# Designing a minibinder against ribosomal protein bS6

The target was small ribosomal subunit protein bS6 from Oscillospiraceae.

Target sequence: MAKINENYEAMVIFSQKLDEEGVNALTTKFDDMIKANAENVELNVWGKRKLAYAINYETEGTYVLWSFNSKTEFPAELERVLGITDGVIRFLVTTK

Starting binder sequence: SLRALIELVRRMRKRFLEKNPDKATEDDGLLFMMEVKFLAEEVEKKGLSIDEAVRKLRAFLREQFPDADVGYSDEELRRVIERYLEAMQ

The two are predicted to dock like this:
Amino acid sequence: MAKINENYEAMVIFSQKLDEEGVNALTTKFDDMIKANAENVELNVWGKRKLAYAINYETEGTYVLWSFNSKTEFPAELERVLGITDGVIRFLVTTK
Amino acid sequence: SLRALIELVRRMRKRFLEKNPDKATEDDGLLFMMEVKFLAEEVEKKGLSIDEAVRKLRAFLREQFPDADVGYSDEELRRVIERYLEAMQ
Repeated sequence: MAKINENYEAMVIFSQKLDEEGVNALTTKFDDMIKANAENVELNVWGKRKLAYAINYETEGTYVLWSFNSKTEFPAELERVLGITDGVIRFLVTTK
Repeated sequence: SLRALIELVRRMRKRFLEKNPDKATEDDGLLFMMEVKFLAEEVEKKGLSIDEAVRKLRAFLREQFPDADVGYSDEELRRVIERYLEAMQ
């Protein structure tokens, strides 16, 4: 059976309301999830950045980038979990 | 489709970087595409007009990528938002 893998990037913005421990907890949560479902996982924390405009009264967020190789079914599950996780204010999962 | 949007954004960014080689960034258009996704979702789900979405996307570029602000036309900005809306269907 042929295995189909693609390279993806996931950019996630965490709420400024989270303290450093909260950001680390969510980063670890998604890092563990991605590593369990993907290969060649790279994590790049861009850090706190100003938003172009306020989102729900927030003016900054913590930007975290993952690069990974996975089956095409995994990005949809990652997006689903990101979309229901308190503290995630924006995300994009796309092919690299 | 989303692939068509990715290709459009990559072509826009390639053209920009050819004219501005010192402006390469780590995002490869990721932040721009994320903003397009968010604005397209607001158009589809919250009644934001496409004209308002273009204005917000321009504000995003002005704040985050000022060189790209002068490099992308409003017609291009509208086109990428429309392409994302098409991909959502």

All structures and binding effects here were computed rather than measured, so experiments might show something different.

## Helix 2 and its neighbours

In step 1, the binder changes R3G/F38L were predicted to reduce binding. In the starting template, R3 on helix 1 formed a salt bridge with target E6, and F38 on helix 2 lay against target Y53 and R90. Glycine removed the charge and leucine the ring, but the variant could not be placed reliably, leaving its contacts unknown.

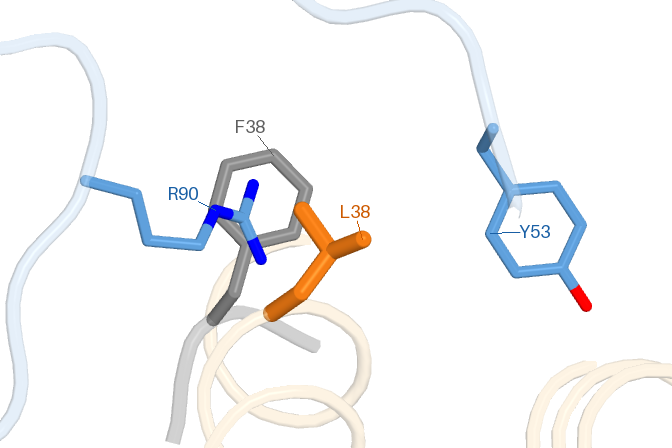
F38L near target Y53 and R90, with the old side chain gray, the new one orange and target residues blue. In every panel, a dashed line is a polar contact in that particular model; the description keeps to bonds found in a majority of the models.

In step 2, the computed effect of F38L alone was a decrease in binding. Leucine still reached target Y53 and R90, but binder E35 lost its hydrogen bond to Y53 and binder E63 lost contact with target A52. The flat ring probably supported the surrounding interface better than a smaller, branched side chain.

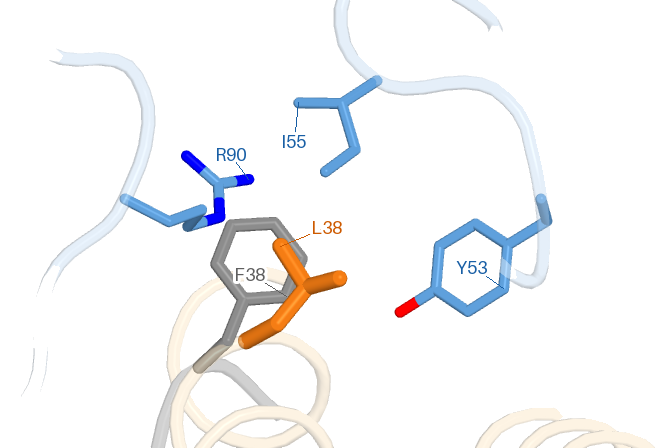
F38L beside target Y53, I55 and R90.

With R10K/D27K/L30A in place in step 3, predicted binding fell. Binder R10 had only grazed target T95 and K96, and lysine made no lasting contact. K27 lay against target W46, as aspartate had. A30 hardly reached target E9 and L65, which leucine had covered, so lost packing was a plausible cause, though not an isolated one.

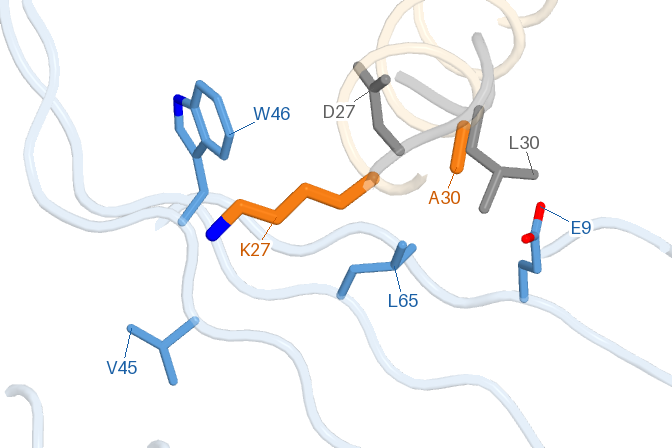
L30A and D27K near target E9, W46 and L65, with the old binder laid onto the new pose.

Step 4, D27L/F60S/E63I, sent predicted affinity sharply down. In the template, binder D27 touched target W46, while F60 and E63 on helix 3 rested on target A52, and E63 also paired with target K50. Losing a ring and a salt bridge together may have loosened helix 3's hold, but no dependable pose emerged to show it.

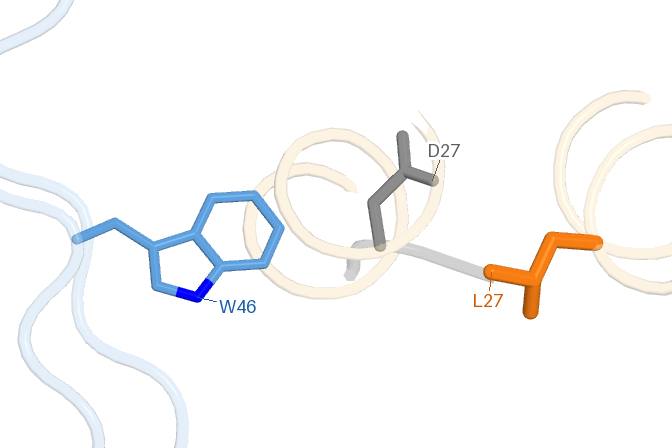
D27L beside target W46, with the variant laid onto the earlier design's pose.

## Helix 1 and the edge at target R49

In step 5, L2Q/D27Q was predicted to boost binding, and the variant became the template. Binder position 2 made no regular contact before or after, and Q27 lay against target W46 just as D27 had. The contacts did not explain the gain.

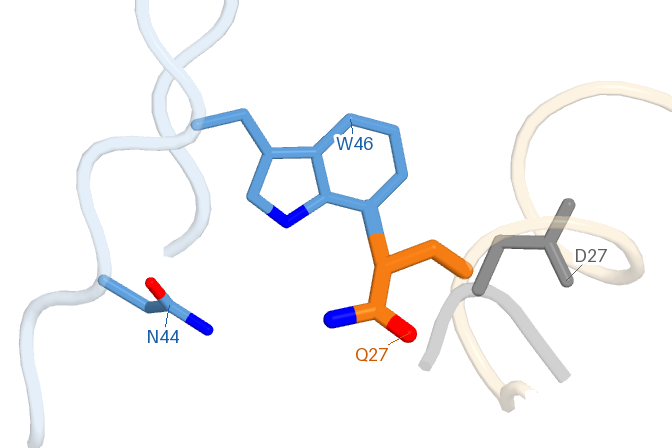
D27Q beside target N44 and W46.

The modelled effect of I6Q/Q64E in step 6 was an increase in binding, and both changes were kept. Binder Q6 retained isoleucine's contact with target T95. Q64 on helix 3 had no stable partner in this template, whereas E64 formed a salt bridge with target R49. Elsewhere, binder V9 met target T94, binder R13 paired with target E9, and binder L30 shifted from target L65 to M11. The new charge pairs probably helped, though neither change was tested alone.

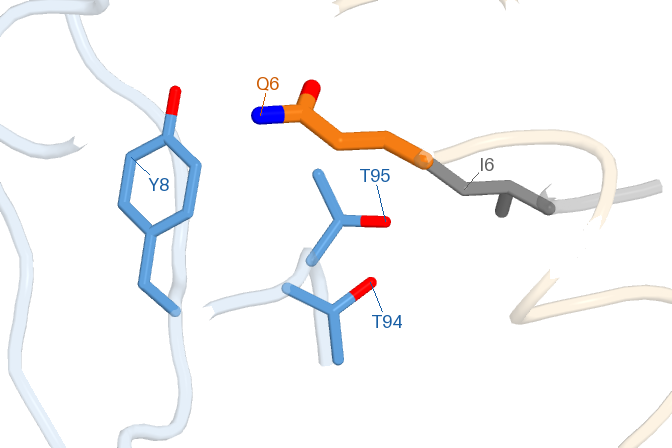
I6Q near target Y8, T94 and T95, with the old binder laid onto the new pose.

With E64L/Y84R in step 7, predicted binding dropped. Leucine could not keep the salt bridge to target R49, while binder position 84, on helix 4, only brushed target L92 with either residue. Despite some new contacts, including a hydrogen bond from binder Q6 to target T95, the recently gained V9 and R13 contacts disappeared. This was consistent with a useful role for the acid at 64.

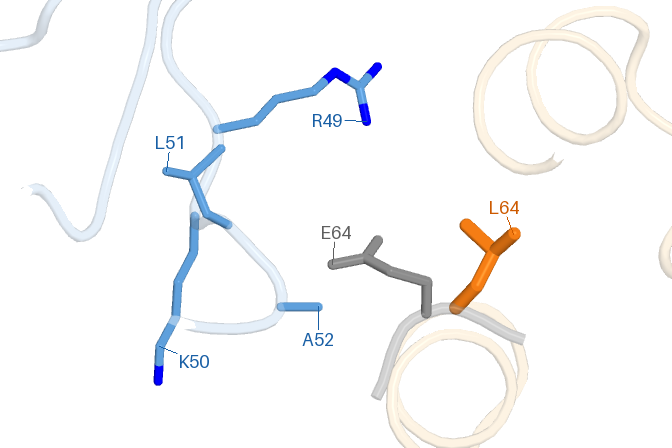
E64L beside target R49, K50, L51 and A52.

## The central patch and its rim

Step 8, L31V/M34K, pushed computed affinity far down and left the pose uncertain. Binder L31 had rested on target W46 and Y63, and binder M34 had sat among target M11, I13, R90, F91 and L92. Valine is shorter and less suited to a helix, while lysine would bring a charge into a largely nonpolar patch beside an arginine. Either could have disrupted the interface.

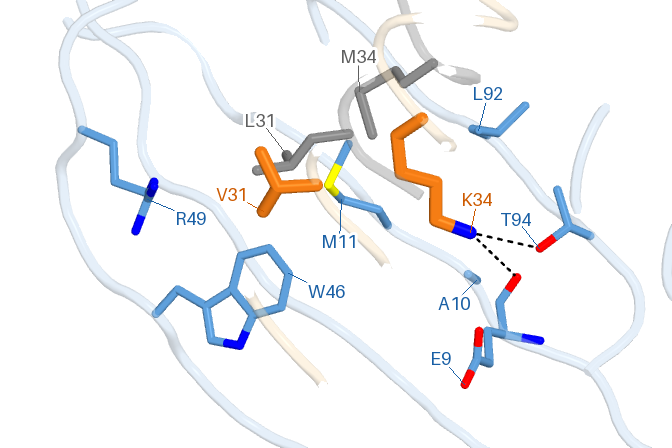
M34K and L31V near target M11, W46 and L92.

In step 9, Q2R/F38R was predicted to weaken binding. Binder Q2, by now hydrogen-bonded to target E79, gave way to a salt bridge with the same residue. R38 touched target Y53 and R90, where the template's F38 touched only R90. Placing a positive charge beside R90 may have outweighed these additions, and, as in step 2, the aromatic ring was gone.

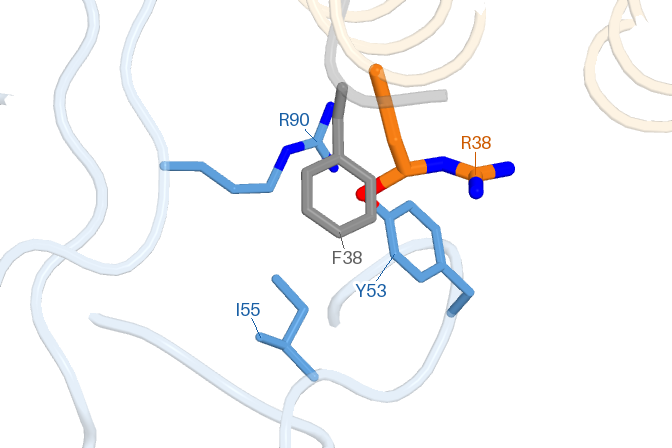
F38R beside target Y53, I55 and R90.

For Q6I/M33E/E64M in step 10, the computed result was a decrease in binding. Binder I6 still touched target T95. M33 had scarcely reached target L92, whereas E33 lay against it and hydrogen-bonded to target T94. However, M64 lost the salt bridge to target R49, and the binder's V9 and R13 contacts vanished again. The echo of step 7 suggested that losing E64 contributed.

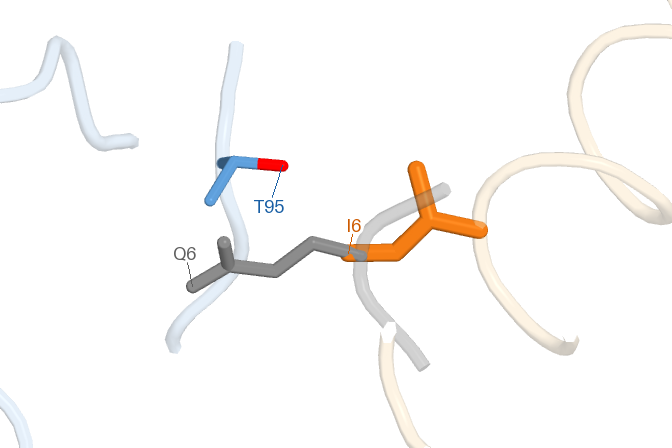
Q6I beside target T95, with the old binder laid onto the new pose.

With K37E/K56R in step 11, modelled binding fell. Binder K37 had hydrogen-bonded to the backbone of target F91 and lain along L92. E37 instead paired with target R90, as did binder E41, while binder E35 lost its own bridge to R90. Position 56 touched target Y53 with either residue. The added acid apparently rearranged charge pairs at the expense of a backbone anchor.

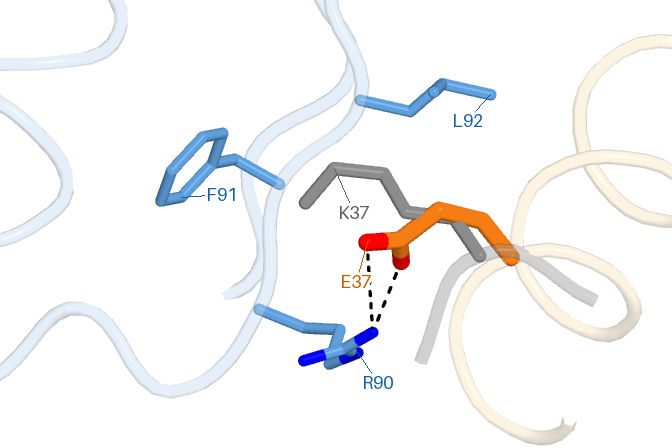
K37E beside target R90, F91 and L92.

Step 12, E26P, left predicted affinity about level, and the template was retained. Neither residue at this helix 2 position engaged the target, although binder M34 lost contact with target R90. Proline was probably tolerated because the site lay near the start of the helix, where its missing amide hydrogen matters little.

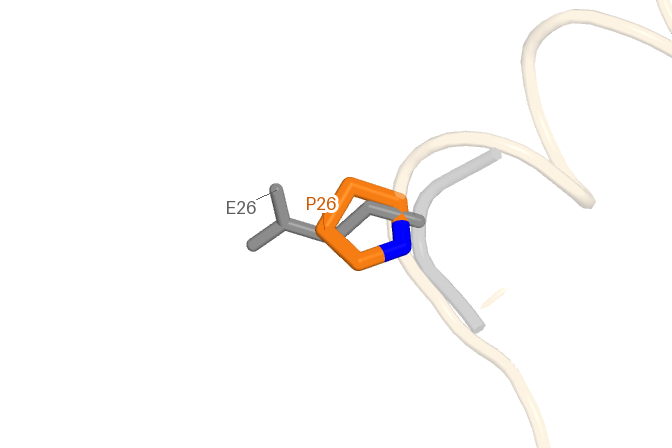
E26P, with no target residue close enough to be drawn.

In step 13, E35Y was predicted to reduce binding. Binder E35 had rested against target Y53, hydrogen-bonded to it and formed a salt bridge with target R90. Tyrosine lost all of this and merely skimmed target A52. The site evidently suited a carboxylate that could serve both partners better than a bulky ring.

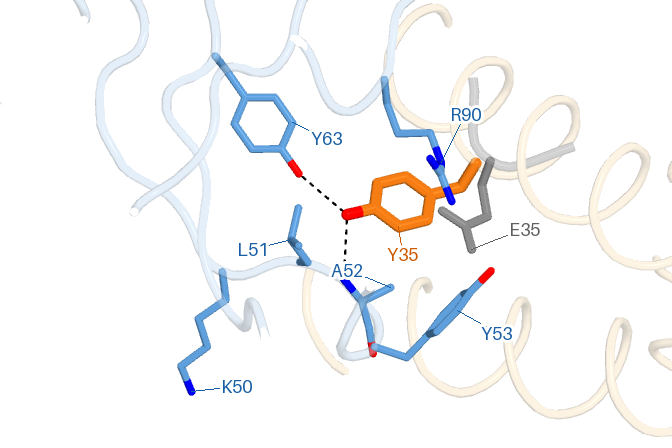
E35Y near target A52, Y53 and R90.

## Around target T94, Y53 and M11

The computed effect of Q6H on binding in step 14 was negligible, so glutamine stayed. Histidine kept the contact with target T95, reached T94 and hydrogen-bonded to the backbone of V93. Such a bond may gain little when it replaces one to water.

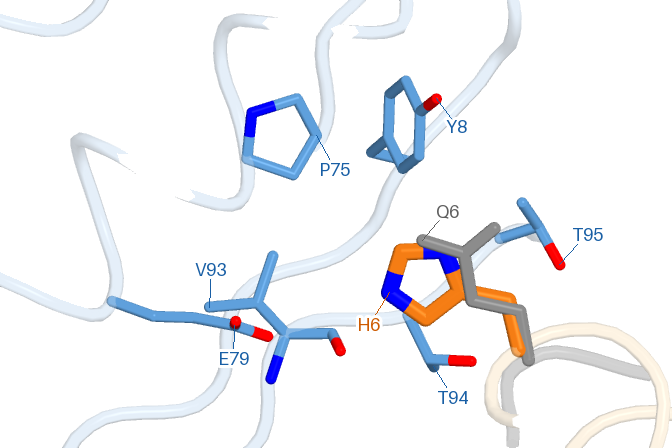
Q6H near target V93, T94 and T95.

With A59I in step 15, predicted binding rose, and the change entered the template. Alanine on binder helix 3 had made no consistent contact, whereas isoleucine reached target Y53. Because this change was made alone, the gain belonged to it, probably through extra nonpolar surface against the ring.

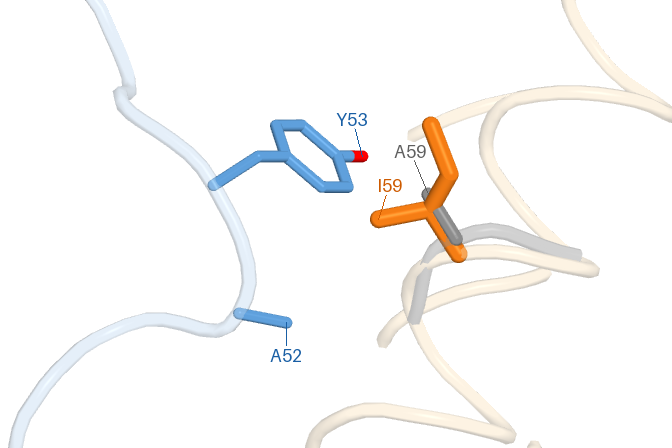
A59I beside target A52 and Y53.

Step 16, V9I/Q27D/A68I, moved predicted affinity up and gave a new template. Binder I9 touched target T94, as valine had, and loop position 68 remained out of contact. The restored D27 kept target W46 but lost L65 and sat near the like charge of target E9. Meanwhile, binder Q6 gained hydrogen bonds to target T94 and the V93 backbone. A better-seated helix 1 may have offset the repulsion, but the contributions could not be separated.

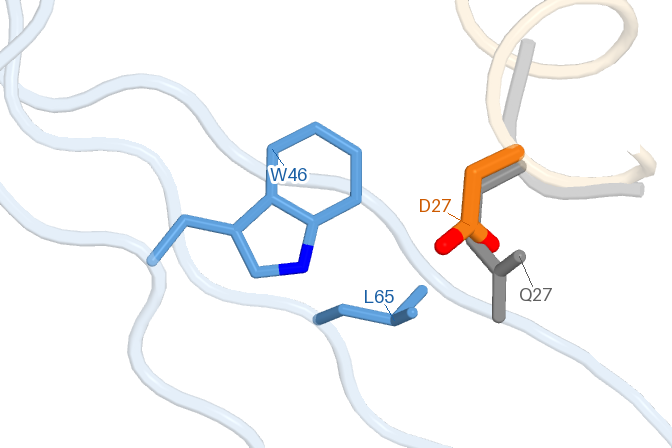
Q27D beside target W46 and L65.

In step 17, L30F/M34F was predicted to reduce binding greatly. Binder F30 kept leucine's contacts with target E9, M11 and L92 and added L65 and T94, while F34 had the same partners as methionine. Binder L31, however, lost target Y63. The rigid rings may have crowded the central patch despite touching more of it.

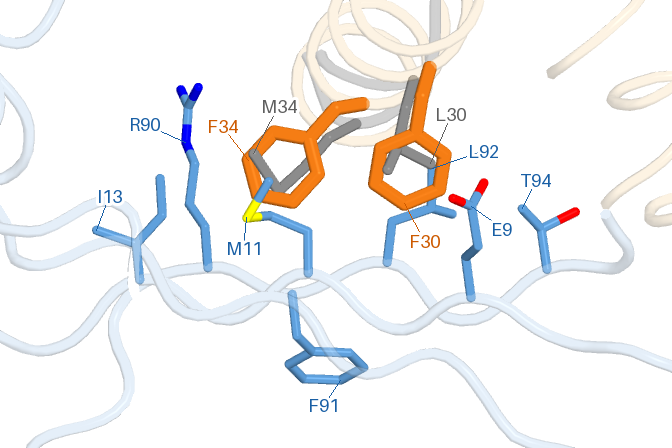
M34F and L30F near target E9, M11, I13, R90, F91, L92 and T94.

## What the target wants from a binder

The best design was the template from step 16, which carried L2Q/I6Q/V9I/A59I/Q64E/A68I. It had a confidently modelled interface and was predicted to bind far better than the starting binder.

Final binder sequence: SQRALQELIRRMRKRFLEKNPDKATEDDGLLFMMEVKFLAEEVEKKGLSIDEAVRKLRIFLREEFPDIDVGYSDEELRRVIERYLEAMQ

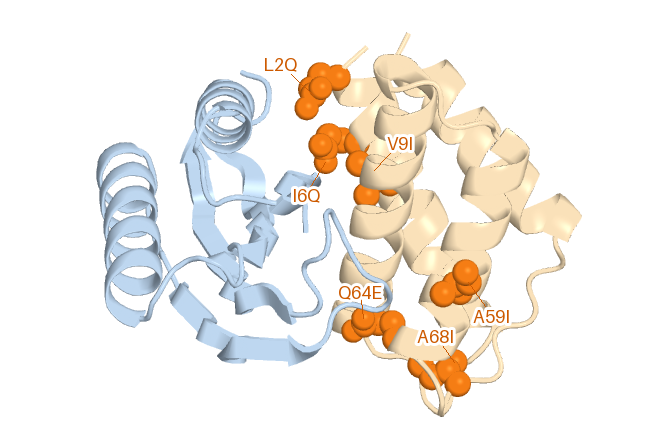
The final complex, with the target pale blue, the binder pale orange and side chains that differ from the start as orange spheres.

The predictions favored a nonpolar centre on binder helix 2, with L30, L31 and flexible M34 covering the target's sheet around M11, W46 and L92. Around it, they favored binder E35 for target Y53 and R90, aromatic F38 against R90, and K37 for the target's F91 backbone.

On helix 3, they favored an acid at 64 facing target R49, with F60 and E63 retained against target A52. Isoleucine at 59 helped, although its contact with target Y53 was not evident in the final model. On helix 1, glutamine or histidine suited position 6 near target V93 to T95, with binder I9 against T94 and binder R13 paired with target E9.

The predictions argued against shrinking, charging or greatly enlarging the central side chains, and against giving up the acids at 35 and 64 or the ring at 38. Of these warnings, only those for 35 and 38 rested on changes made alone.